The target is a polymerase beta nucleotidyltransferase domain-containing protein from Gammaproteobacteria: MKDSIAIQDALVELATHDENIAVLWLYGSRAKGTATARSDYDLAVAFRTFEKDPLERRLRPELLAQVWQDALGLAEDKLSLVDINLAPLPLAHAIIRTGRVLLANDRMRLIREEQRIGSMWEIDHLYHQRHFA

The starting design is a 71-residue minibinder: GSLKEAIHEYRKELAIAAPLFIPESIKRIPEAKRRIESGEGDQEDNRKELAESQILAPRAIKIYHKMMRQL

The site on the target centers on a helix bearing L55, L59 and L63, edged by positive R58 and acidic D53, E56, E62 and D70. Target E76 and D77 add an acidic loop, and P88, P90 and L91 a nonpolar patch. The binder meets this surface with two helices. Every structure and binding effect described here is computed rather than measured.

Is A17→L with R28→Y harmful or helpful? In the binder's first helix, A17 only grazes target L55, R58 and L59, while R28 forms salt bridges with target D53 and E56. Very harmful, the prediction says. No reliable bound arrangement emerges. Lost charge pairing or added bulk could be responsible, and both swaps are dropped.

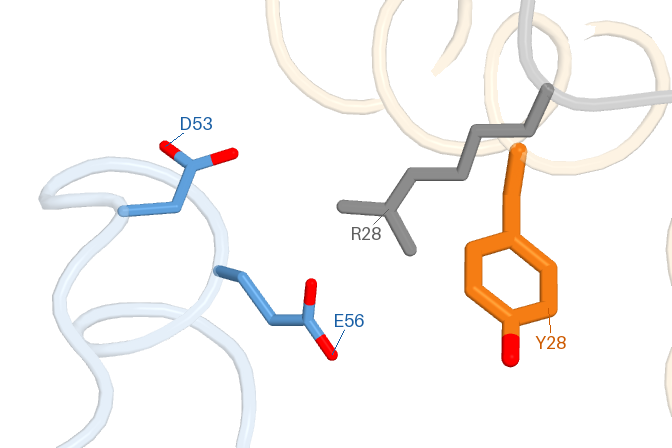
R28→Y, overlaid on the earlier pose near target D53 and E56, with the old side chain gray, the new one orange and target residues blue. Dashes in these pictures mark polar contacts in a single prediction; the text follows the consensus of the predictions, so the two can differ.

Would L14→F with E24→D make the binder better? In the first helix, L14 rests against target R58, and E24 sits near the like charge of target D53. Probably not; it looks far worse, and cannot be placed with confidence. The ring may crowd the interface, and aspartate keeps the negative charge, but this round cannot separate their effects.

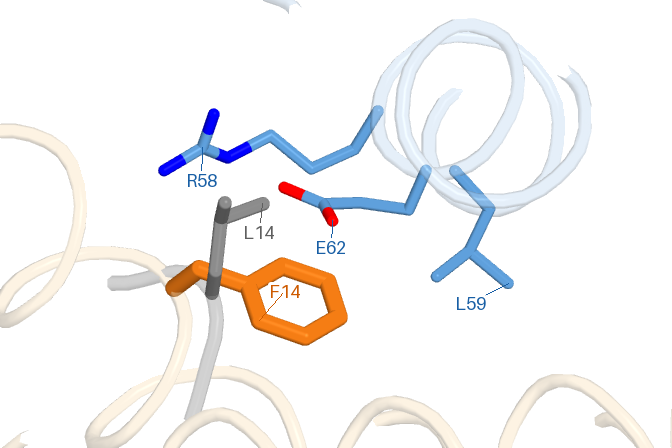
L14→F beside target R58, L59 and E62.

True or false: E13→Q, at a first-helix residue salt-bridged to target R58, would outperform the best design so far? False; it is predicted to fall far behind, with no dependable pose. Glutamine is about the size of glutamate but neutral, so the charge itself probably matters.

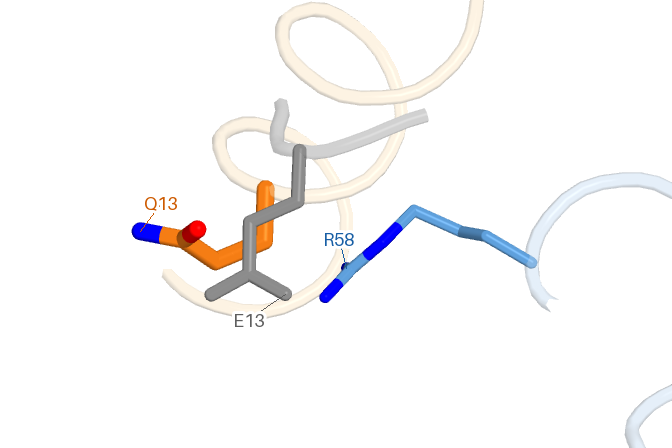
E13→Q, overlaid on the earlier pose near target R58.

Does R28→A with R59→N hurt or help? Binder R28 pairs with target D53 and E56. R59, in the second helix, lies against target L63, Q66 and V67, hydrogen-bonds to the Q66 backbone and pairs with D70. Apparently it hurts greatly, and the modelled placement is uncertain. Losing either arginine's reach and charge could explain this. The starting design stays.

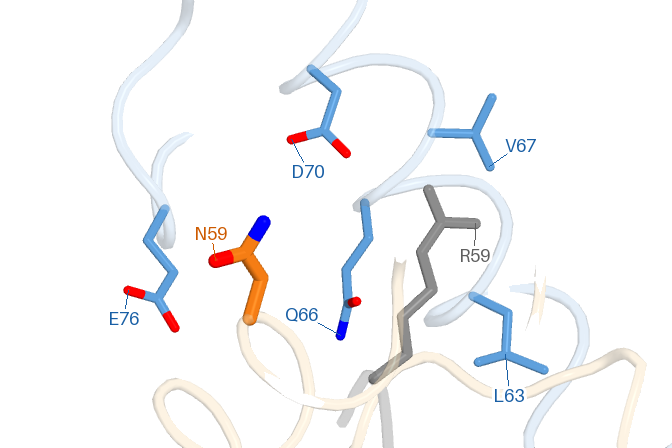
R59→N, overlaid on the earlier pose near target L63, Q66, V67 and D70.

Would E24→R, replacing the glutamate near target D53, improve the binder? Probably, yes, and it becomes the best design so far. R24 forms salt bridges with target D53 and E56 and leans on L55. Relief of charge repulsion likely outweighs the losses elsewhere, which include binder R28's bridge to target D53 and binder R59's to target D70.

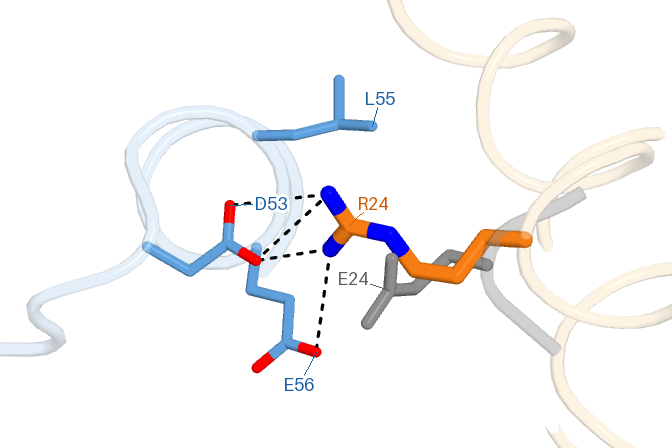
E24→R with target D53, L55 and E56.

True or false: F21→L with E52→H would beat this new design? First-helix F21 covers target L55, E56 and L59, while second-helix E52 has no lasting contact. True, by prediction, and both swaps are kept. L21 still meets target L55 and L59, and H52 touches and hydrogen-bonds to target E56. Binder A17 and A18 now reach target L59, though R24 loses its bridge to target E56. A smaller side chain may let the helix settle closer, or the histidine may supply the gain.

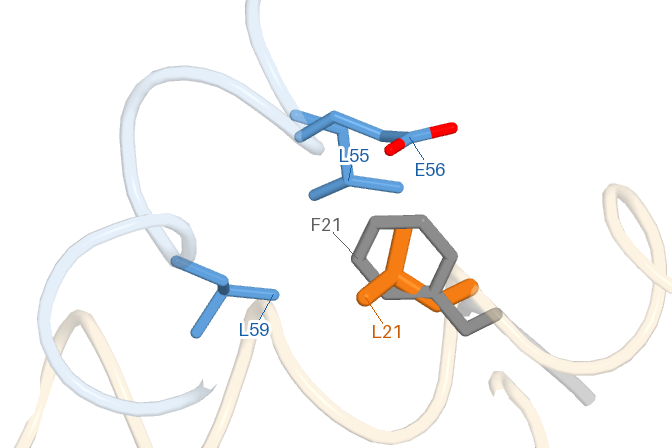
F21→L against target L55, E56 and L59.

Is R24→H with K33→E helpful or harmful? Binder R24 pairs with target D53 and touches L55; K33, further along the first helix, has no steady partner. Neither, apparently, so the swaps are set aside. H24 hydrogen-bonds to target D53 and still touches L55, while E33 stays out of contact. A hydrogen bond may serve as well as a salt bridge here.

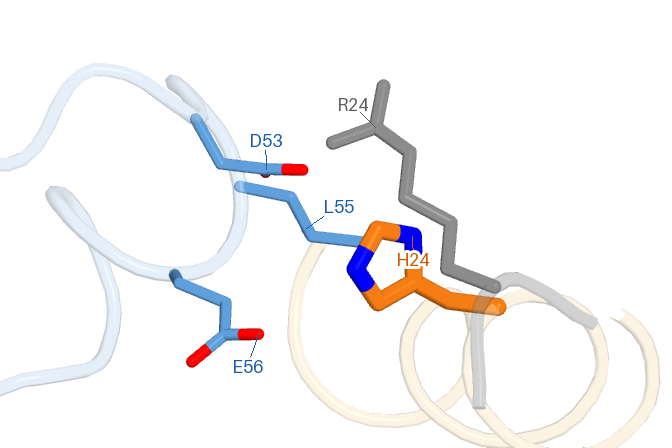
R24→H near target D53, L55 and E56.

Would Y10→L with R69→K make a better binder? First-helix Y10 lies on target V82 and P88, and second-helix R69 pairs with target E76 and D77. Probably not; it looks unchanged, and neither is kept. L10 retains target P88 and K69 retains target D77, suggesting that a nonpolar group and a positive charge, respectively, do most of the work.

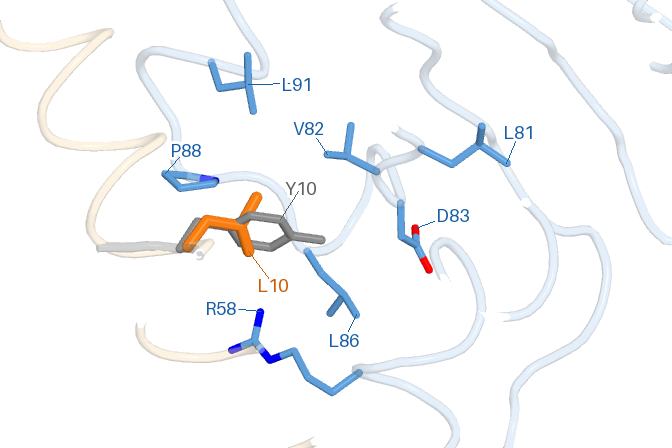
Y10→L among target residues including V82, P88 and L91.

True or false: E9→D with R24→H would outdo the best design so far? First-helix E9 has no stable target contact, and R24 again starts against target D53 and L55. False; a tie is predicted, and nothing changes. D9 finds no partner, while H24 hydrogen-bonds to target D53 and touches L55, further evidence that this position may not need a positive charge.

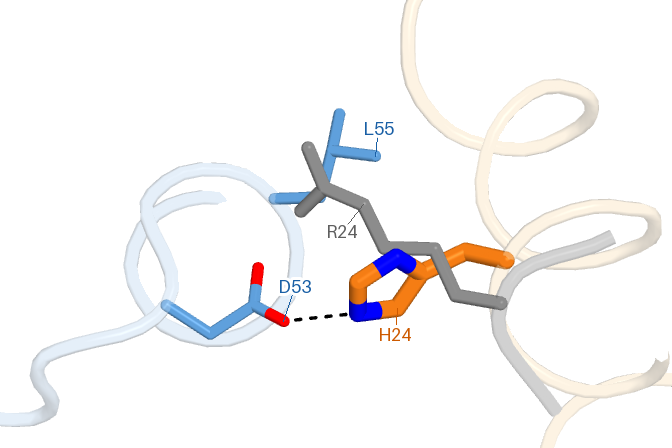
R24→H beside target D53 and L55.

Is I63→W, at a second-helix residue nestled against target E62 and L63, harmful or helpful? Severely harmful, apparently. The variant has no convincing pose and is discarded. Since this swap comes alone, the likely lesson is that tryptophan is too large for the space.

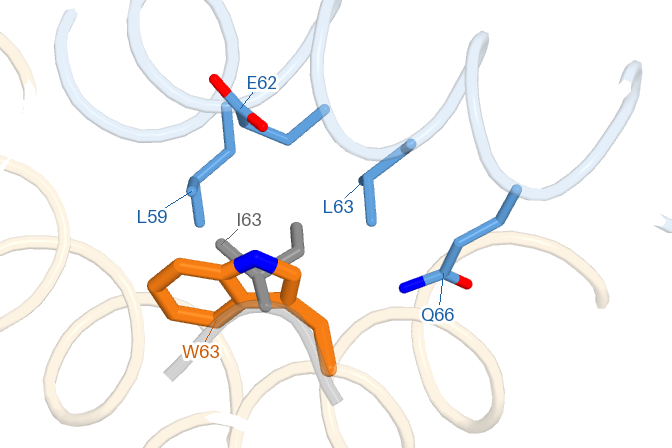
I63→W with target L59, E62, L63 and Q66.

Would P19→A with R24→Q improve matters? Binder P19 makes no steady target contact, while R24 bridges to target D53 and rests on L55. Probably, yes, and both swaps carry forward. Q24 hydrogen-bonds to target D53, and A19 remains off the interface. Binder A17, L56 and I63 gain contacts with target R58, E56 and L59, respectively. Removing proline may regularize the first helix, or glutamine may suit this edge better; the credit cannot be divided.

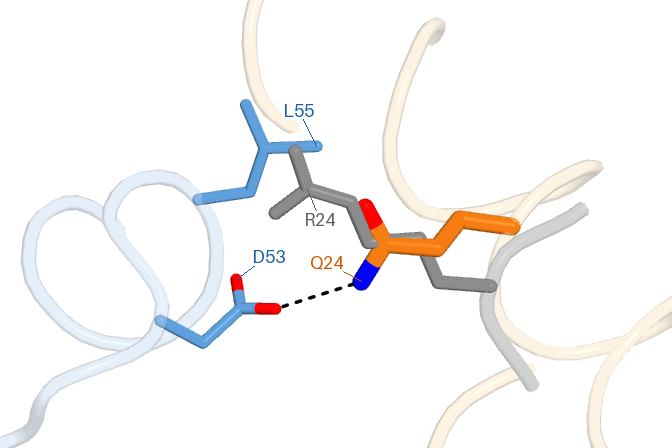
R24→Q near target D53 and L55.

True or false: L3→E with R59→M is predicted to bind better than that design? First-helix L3 covers target P90 and L91. Binder R59 touches target L63 and Q66, bonds to the Q66 backbone and again pairs with D70. False; computed binding is weaker, and the pair is dropped. E3 shifts to target A94, while M59 keeps the packing but neither polar link. Putting charge beside a nonpolar patch, or removing it opposite an acid, could each be costly.

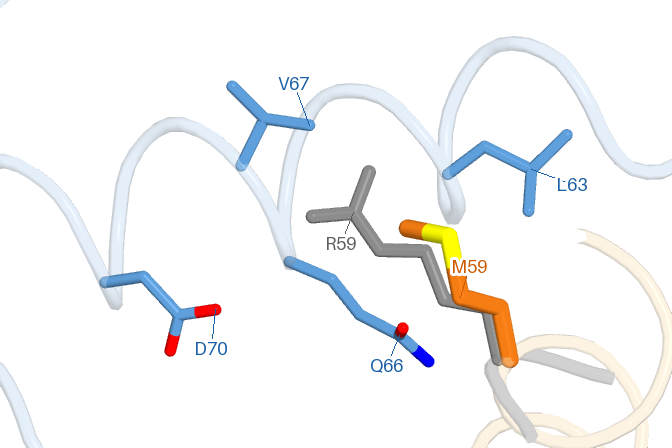
R59→M with target L63, Q66, V67 and D70.

Does R59→E with I63→Q help or hurt? Binder R59 holds target L63, Q66 and D70, and I63 sits against target L59, E62 and L63. It hurts badly, according to the prediction. E59 merely brushes target L63, and Q63 keeps target E62 and L63 but loses L59. Repulsion from target D70 and a polar amide among leucines are both plausible causes.

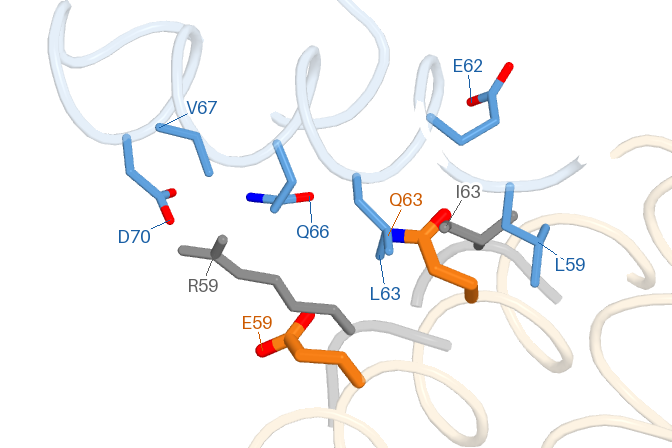
R59→E and I63→Q facing target L59, E62, L63, Q66 and D70.

Would I26→E with I29→R, at first-helix positions lacking any steady target contact, make the binder better? Probably not; it looks much the same, and the isoleucines stay. Neither new residue engages the target, which may be why such different chemistry is tolerated.

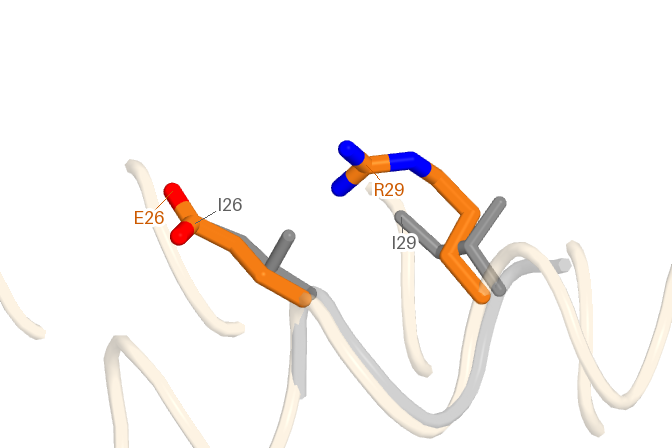
I26→E and I29→R, with no target residue near enough to draw.

True or false: S2→M with I7→L would outperform the best design so far? Early in the first helix, S2 skims target P90 and I7 touches target L91. False; the two are expected to tie, and neither swap is adopted. L7 keeps target L91, as suits a similar side chain. M2 now rests on target P90, and the contacts do not explain why that brings no gain.

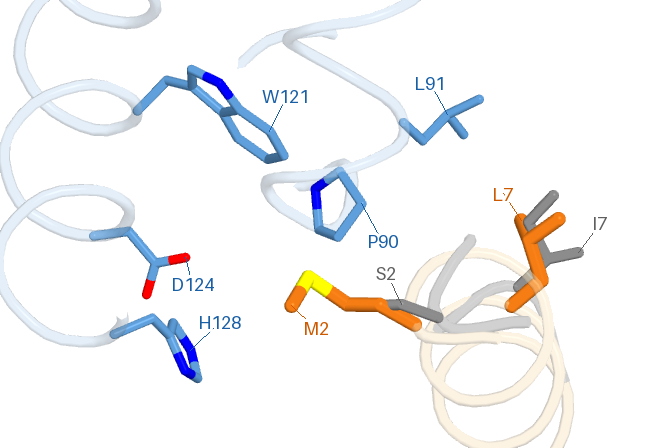
S2→M and I7→L with target residues including P90 and L91.

Is A17→M with K66→Y harmful or helpful? Binder A17 lies against target R58 and L59. Second-helix K66 pairs with target E62, touches D77 and hydrogen-bonds to the L79 backbone. Harmful, apparently. M17 adds target L55, but Y66 keeps only target D77, to which binder R69 loses its bridge. The missing polar links are a likely cause, though methionine's bulk may contribute.

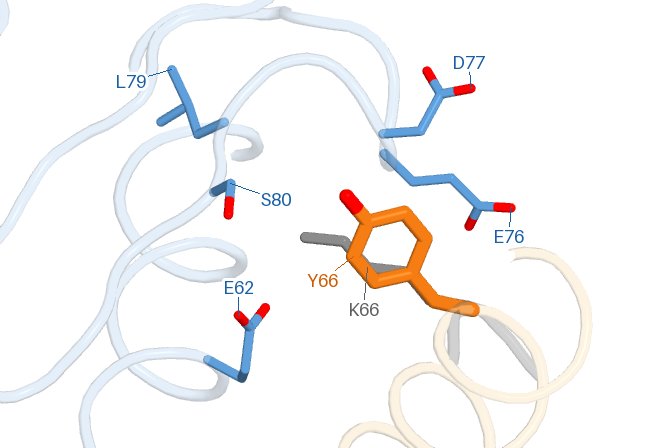
K66→Y near target E62, D77 and L79.

The best design overall carries P19→A, F21→L, E24→Q and E52→H, and is predicted to bind far better than the start: GSLKEAIHEYRKELAIAAALLIPQSIKRIPEAKRRIESGEGDQEDNRKELAHSQILAPRAIKIYHKMMRQL

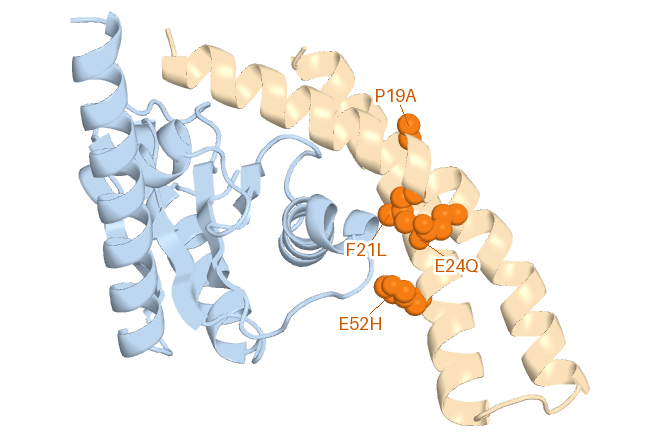
The whole final complex, with the target pale blue, the binder pale orange and side chains that differ from the start as orange spheres.

What, then, does this target want? The predictions favor nonpolar coverage of both its hydrophobic patches. Binder L3, A6, I7 and Y10 cover the area around target P88, P90 and L91, while binder L14, A17, A18, L20, L21, L56 and I63 line target L55, L59 and L63. Small or medium side chains appear to suit that leucine stripe.

Around it, the predictions favor complementary charges: binder E13 for target R58, and binder R28, R59, K66 and R69 for target E56, D70, E62 and the E76–D77 loop, respectively. Of these, only E13 is tested alone. They also favor a hydrogen-bond donor at binder position 24, facing target D53. Binder A19, L21 and H52 belong to improved pairs, without separate evidence for each.

The clearest things to avoid in the binder are an acid at 24, loss of the acid at 13 and tryptophan at 63. Paired swaps also caution against charge at 3, extra bulk at 14 or 17, polarity at 63, and giving up the positive side chains at 28, 59 and 66.